# Mutations in a minibinder against a DUF4158 domain-containing protein

The target was a DUF4158 domain-containing protein from the Microgenomates group.

Target sequence: MLPYFKDFDPITFLNLEGRIDEKSKPLTRVQLTRQIGQYIFFKLAPSLTDDQLDLVLKSQTSSDKFDLVSKYIPNLEERMKEELENFKLEFNINGRY

Starting binder: MTRREFLAAMSKDLKENLVDLIANAGDIFGGDGDDEPSREELKERAAKVYETAEEIREEAKDEESDIEELQEKLEELMRLIFQIFGSLIDS

This is the structural model for those sequences.
Amino acid sequence: MLPYFKDFDPITFLNLEGRIDEKSKPLTRVQLTRQIGQYIFFKLAPSLTDDQLDLVLKSQTSSDKFDLVSKYIPNLEERMKEELENFKLEFNINGRY
Amino acid sequence: MTRREFLAAMSKDLKENLVDLIANAGDIFGGDGDDEPSREELKERAAKVYETAEEIREEAKDEESDIEELQEKLEELMRLIFQIFGSLIDS
């Protein structure tokens, strides 16, 4: 939902370089990037009022959504970095069973 | 869109992303995943994901449903998906 940082590589970020076949890396990046974006927005959404959330969800582009969220949430970039690290922690913890 | 509708839409998106992930698992992880216990566990977790996503969708239709409870179920859904990802990586 929200755009990630430019040039973000989730395979490198999650330490999956040696675990994913080279042919599969482009698709894996798409799937992981989408899942990370959904996770981050889910974690940010409680910081939006119902009216703010409605306006964000009505936006036509990811860029417009990001601009609105950055307006409503102070230090959005820092919050997104925090949630990105939380994703990695939960990914590693829950992947162990 | 209301907050309940957002949570329902997110649960649907997460379920659909999981379908795509499972469909590509052989290509993503080298195709060595013929281990029967690992595949059976994967099926059980996927079924739980579908059940949890359906619960969220149905409860979100009720305007009196507890939004905090819906959020907790969506957090459970995400943990189940992480467990599936871990199974695919470790297989």

All structures and outcomes were computed predictions, unconfirmed by experiment.

## R3K and F82L

The first candidate combined R3K and F82L, which diminished predicted binding relative to the starting design. In binder helix 1, R3 had hydrogen-bonded to the target backbone at A45 and L48, formed a salt bridge with D50 and rested against L53. Lysine, with fewer hydrogen-bond donors, kept only the L48 and D50 interactions. In helix 3, L82 still met target F87, E90 and F91 but lost Y39 and N94. Either reduction could explain the decline.

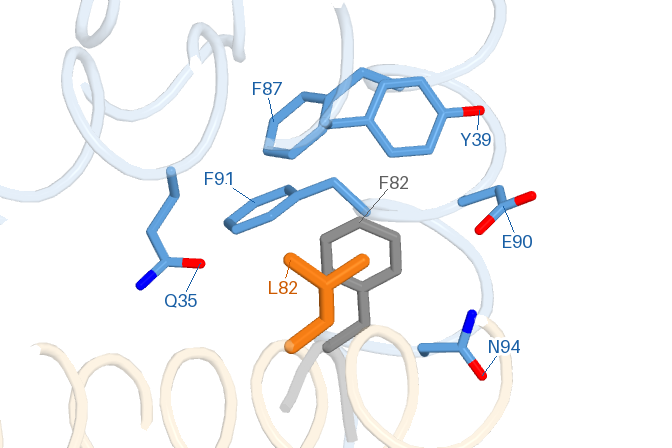
F82L near target Y39, F87, E90, F91 and N94, with the old side chain gray, the new one orange and target residues blue. Each close-up shows one of several predicted models, with close polar atoms joined by dashes; only those that persist from model to model count as bonds in the text.

## R79P and D90E

The R79P/D90E variant was expected to bind more weakly than the running best, still the starting design. P79 retained the contact with target N94, although proline may have strained helix 3. In the binder's terminal loop, E90 lost the salt bridge to target R19 despite keeping the negative charge.

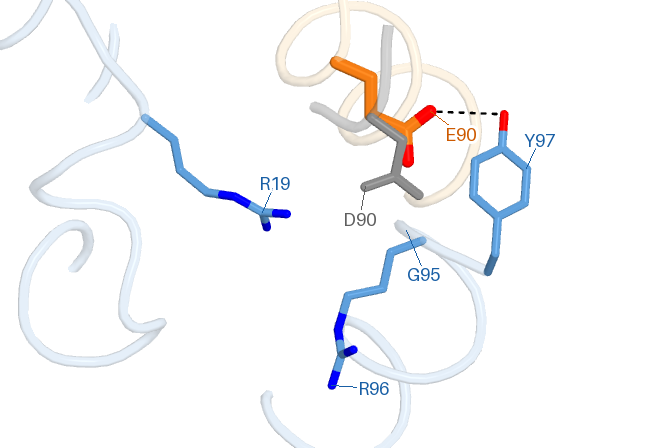
D90E beside target R19, G95, R96 and Y97.

## M10V and F85P

In silico, affinity declined sharply with M10V and F85P. Binder M10 had touched target F42 from helix 1, and F85 had lain against target L32 and F91 from helix 3. The variant could not be placed reliably, leaving its contacts unknown. Loss of hydrophobic bulk and a proline within a helix were both plausible causes.

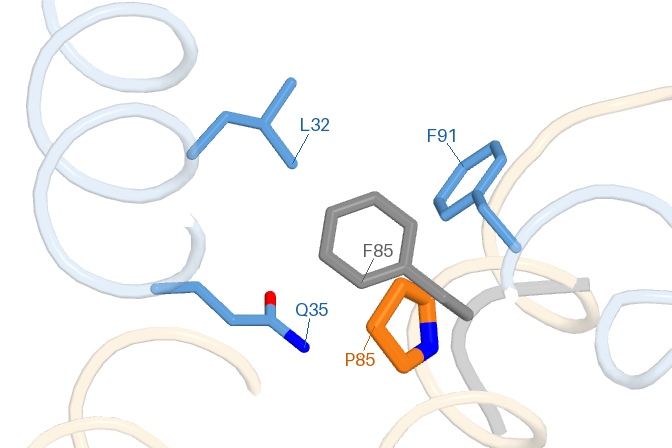
F85P with target L32, Q35 and F91.

## L7I and D20R

Modelled with the target, the L7I/D20R variant seemed a weaker binder. Both mutations lay in helix 1, where I7 lost leucine's contact with target F42. Binder D20 had only grazed target Q31; R20 made a backbone hydrogen bond with it but brought a positive charge near target R34. Repulsion, poorer packing or both may have contributed.

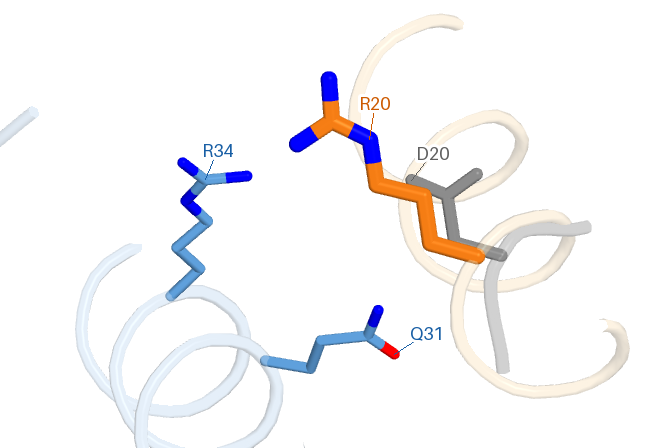
D20R beside target Q31 and R34.

## R3F and G26Q

This candidate examined R3F with G26Q, and predicted binding was diminished. Binder F3 lay against target A45 and P46, giving up arginine's hydrogen bonds and its salt bridge to target D50. Position 26 in helix 1 made no lasting contact before or after, so the lost polar interactions were the likelier explanation, though unproven.

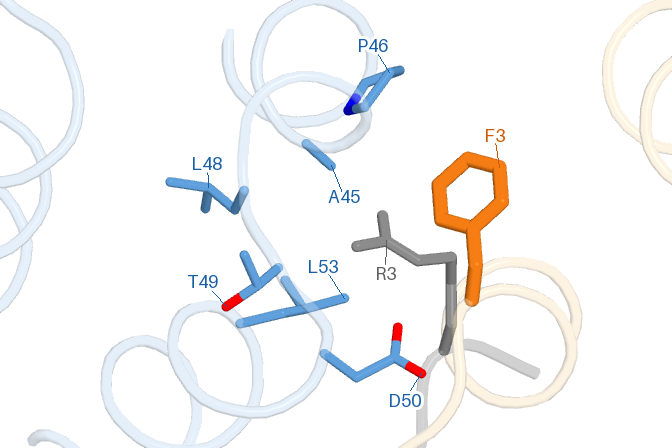
R3F among target A45, P46, L48, D50 and L53.

## L74Y and G86S

Weaker binding than the running best was expected for L74Y with G86S, both in helix 3. Y74 kept leucine's contact with target F42, while S86 hydrogen-bonded to the backbone of target G95, which glycine had scarcely reached. These local contacts did not explain the decline. Elsewhere, binder M1 and N17 lost hydrogen bonds to target D54 and R34, respectively.

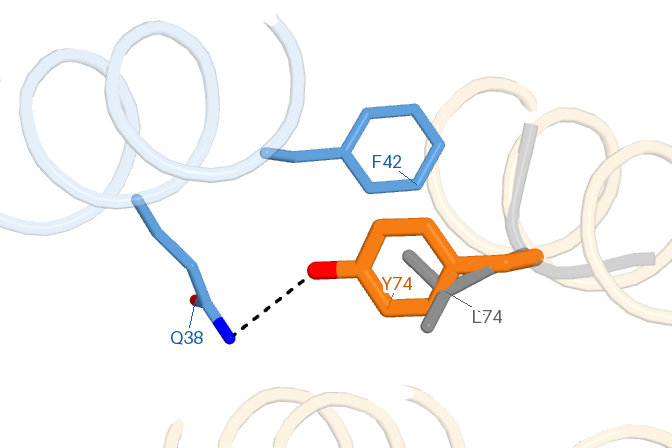
L74Y near target Q38 and F42.

## R3N and I89V

Computed affinity fell far below the running best with R3N and I89V, and no dependable binding arrangement emerged. Short, neutral asparagine could not reproduce arginine's salt bridge to target D50. Valine shortened a helix 3 side chain that had touched target L16 and R19. Their separate effects remained unresolved.

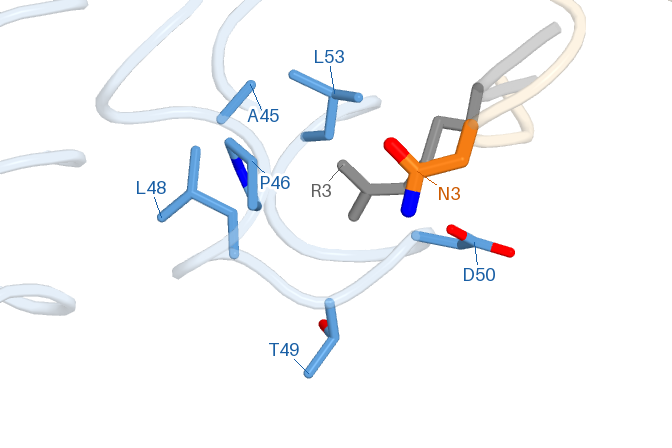
R3N with target A45, L48, D50 and L53.

## A9E and M10F

In the modelled complex, the A9E/M10F variant appeared a much stronger binder and became the running best. Position 9 in helix 1 had no stable target contact in either form. F10 kept methionine's contact with target F42 and added Q38, while binder F6 also reached F42. Binder N17 gained packing against target Q35, although binder D27 and I28 lost backbone hydrogen bonds to target S24. A fuller aromatic cluster around F42 plausibly drove the gain, but the mutations were not tested separately.

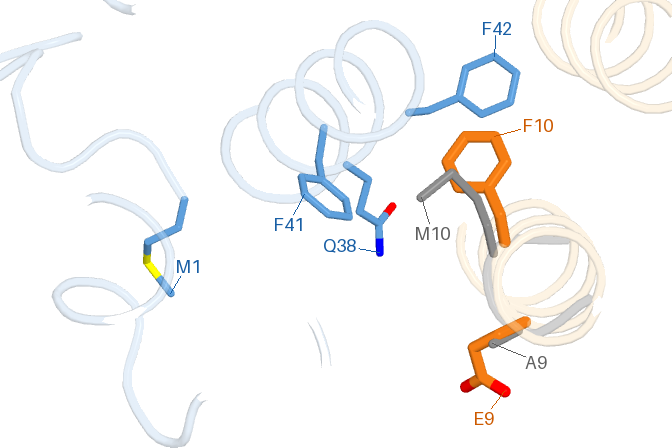
M10F and A9E with target Q38, F41 and F42.

## L74F and E75W

Adding L74F and E75W to the new running best greatly diminished predicted binding. Both original helix 3 residues had touched target F42, and E75 had also formed a salt bridge with target K43. The variant's placement was too uncertain to assign contacts. The larger rings may have crowded this patch, and tryptophan removed the charge that complemented K43.

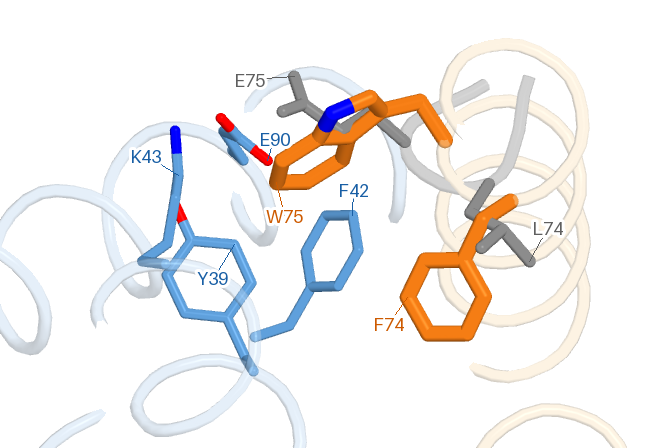
E75W and L74F with target Y39, F42, K43 and E90.

## D13E and N24M

The D13E/N24M variant was expected to bind more strongly than the running best, and both mutations were carried forward alongside A9E and M10F. In helix 1, the longer E13 settled against target Q38, which aspartate had only brushed. N24 had touched target L27 and hydrogen-bonded to T28 and Q31; M24 instead packed against T28, Q31 and L32. Between these positions, binder D20 and L21 gained packing with target Q31 and Q35, respectively. A closer fit along the helix apparently outweighed the lost hydrogen bonds.

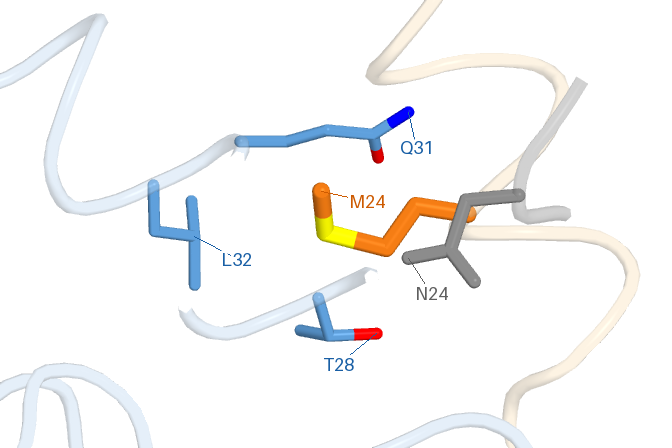
N24M near target T28, Q31 and L32, with the old binder overlaid on the new pose.

## I22A and I28L

In silico, I22A with I28L lowered affinity relative to the updated running best. Position 22 in helix 1 made no persistent target contact with either residue. In the following loop, I28 had rested against target R19 and I20, whereas L28 held neither. Side-chain branching may have mattered there, although an effect of A22 on the binder's own fold was also possible.

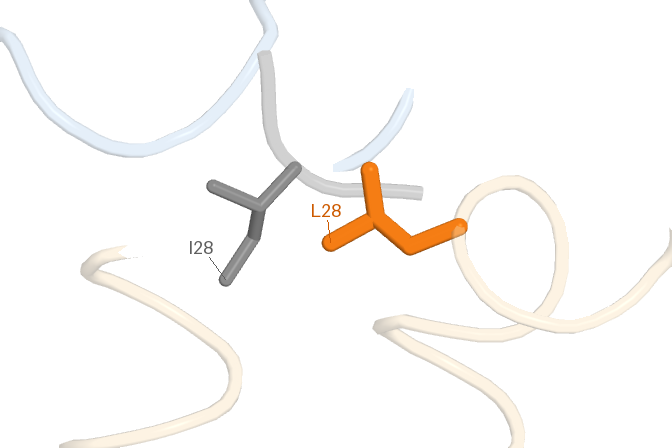
I28L, with the old binder overlaid on the new pose and no target residue near enough to draw.

## L21D and D90N

The modelled L21D/D90N variant seemed a far weaker binder. L21 had packed against target Q35; D21 hydrogen-bonded to Q31 and Q35 and formed a salt bridge with target R34. N90 exchanged the salt bridge to target R19 and contact with Y97 for hydrogen bonds to R19 and the G95 backbone. Binder F6 and L7 also lost target F42. The new polar bonds probably failed to repay the lost packing and the cost of stripping water from aspartate.

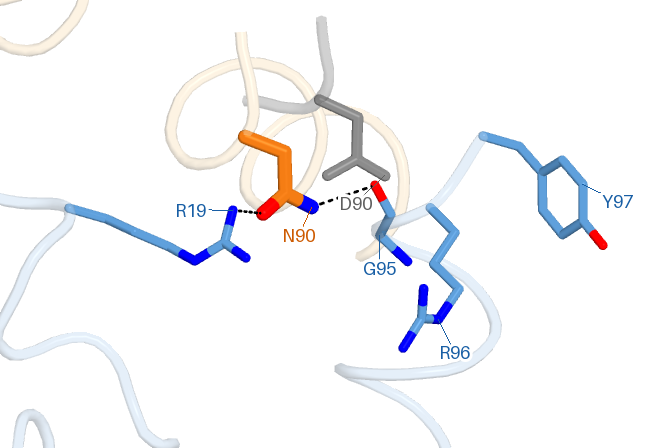
D90N beside target R19, G95, R96 and Y97.

## E13R and F82A

This candidate paired E13R with F82A, and predicted binding was greatly diminished. R13 scarcely reached target Q38, while A82 retained target F87 and E90 but lost F91 and N94. The binder shifted, bringing its R79 near the like-charged target K43. As with F82L, the result was consistent with a need for a large side chain at position 82, though neither candidate isolated it.

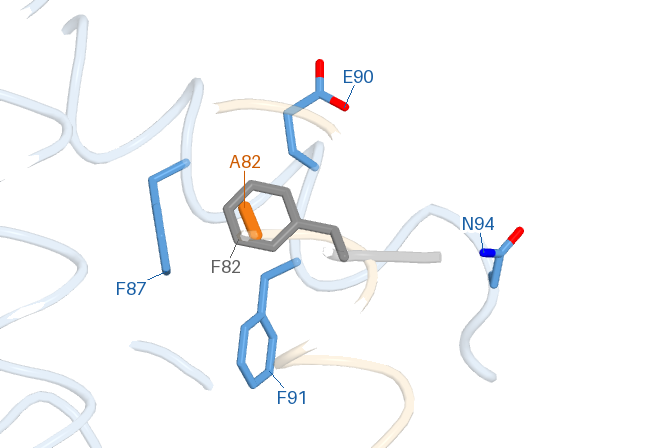
F82A facing target F87, E90, F91 and N94.

## E5R and L21V

Much weaker binding than the running best was expected for E5R with L21V. Early in helix 1, E5 had no regular target partner, and R5 only skimmed target D54. The shorter V21 lost leucine's packing against target Q35 and hardly touched Q31. Binder E13 also lost its packing with target Q38, and N17 its backbone hydrogen bond with Q35, suggesting a loosened fit along the helix.

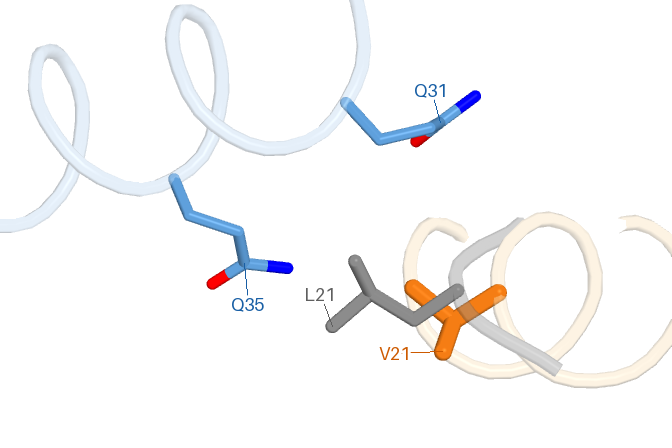
L21V near target Q31 and Q35, with the old binder overlaid on the new pose.

## R3F and E75Q

Computed affinity declined with R3F and E75Q. Binder F3 again met target A45 and P46, now with a backbone hydrogen bond to D50, but lacked arginine's salt bridge. Q75 replaced the salt bridge to target K43 with a hydrogen bond and no longer touched F42. Losing either charge pair could have contributed.

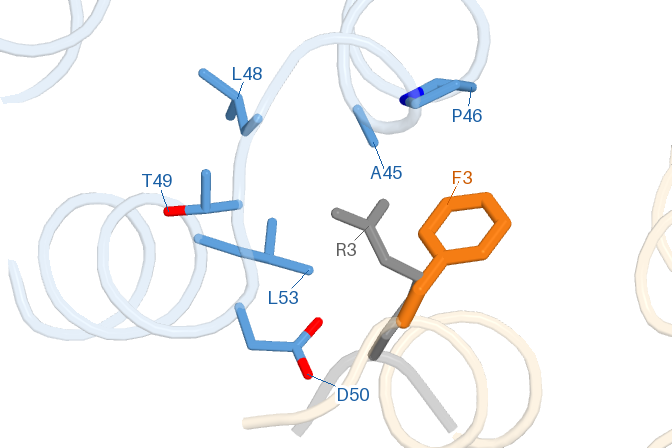
R3F beside target A45, P46, L48, D50 and L53.

## F10E and D20N

Modelled in complex, the F10E/D20N variant appeared a much weaker binder. E10 lost target F42 and made only marginal contact with Q38. N20 hydrogen-bonded to target Q31 but gave up aspartate's salt bridge with R34. A carboxylate probably suited the aromatic patch poorly, and neutralizing position 20 may have added to the loss.

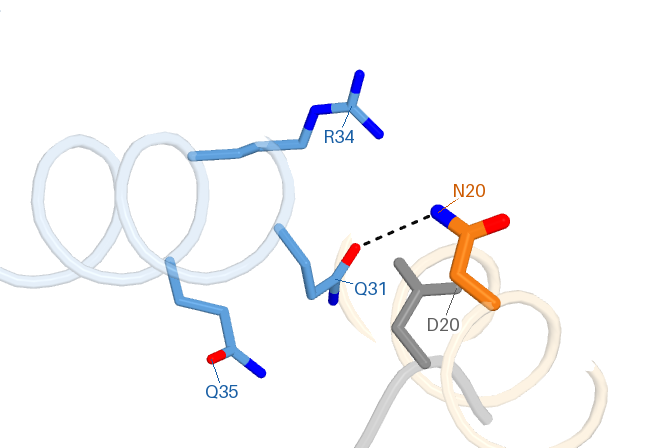
D20N with target Q31, R34 and Q35.

## The design with A9E, M10F, D13E and N24M

The overall best design carried these four helix 1 mutations. It had a confidently modelled interface and was predicted to bind far more strongly than the starting design.

Final binder: MTRREFLAEFSKELKENLVDLIAMAGDIFGGDGDDEPSREELKERAAKVYETAEEIREEAKDEESDIEELQEKLEELMRLIFQIFGSLIDS

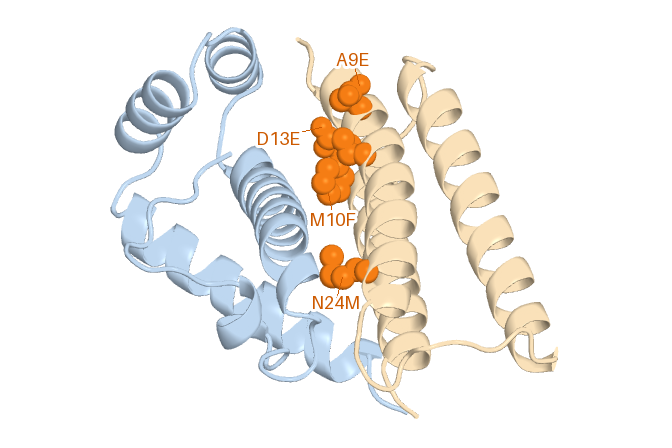
The final complex, with the target pale blue, the binder pale orange and side chains that differ from the start as orange spheres.

## What the predictions favored

Because every candidate paired two mutations, preferences at single positions remained inferences. The predictions favored a hydrophobic cluster around target F42, built from binder F6, L7, F10, L74 and M78, with an aromatic ring at position 10. Along helix 1, they favored side chains long enough to pack against the target from T28 to Q38: glutamate at 13, leucine at 21 and methionine at 24. They also favored isoleucine at 28 against target R19 and I20, and phenylalanines at 82 and 85 against target F91.

The preferred charges complemented the target: binder R3 with target D50 and the nearby backbone, binder D20 with target R34, binder E75 with target K43, and binder D90 with target R19.

The predictions argued against neutralizing those charges, placing arginine near target R34, putting proline in helix 3, enlarging positions 74 and 75 to aromatics, and shrinking or charging the hydrophobic contact residues. Even conservative swaps such as R3K, L7I, I28L and D90E appeared only in candidates predicted to bind more weakly, suggesting that side-chain shape and reach mattered alongside chemical class.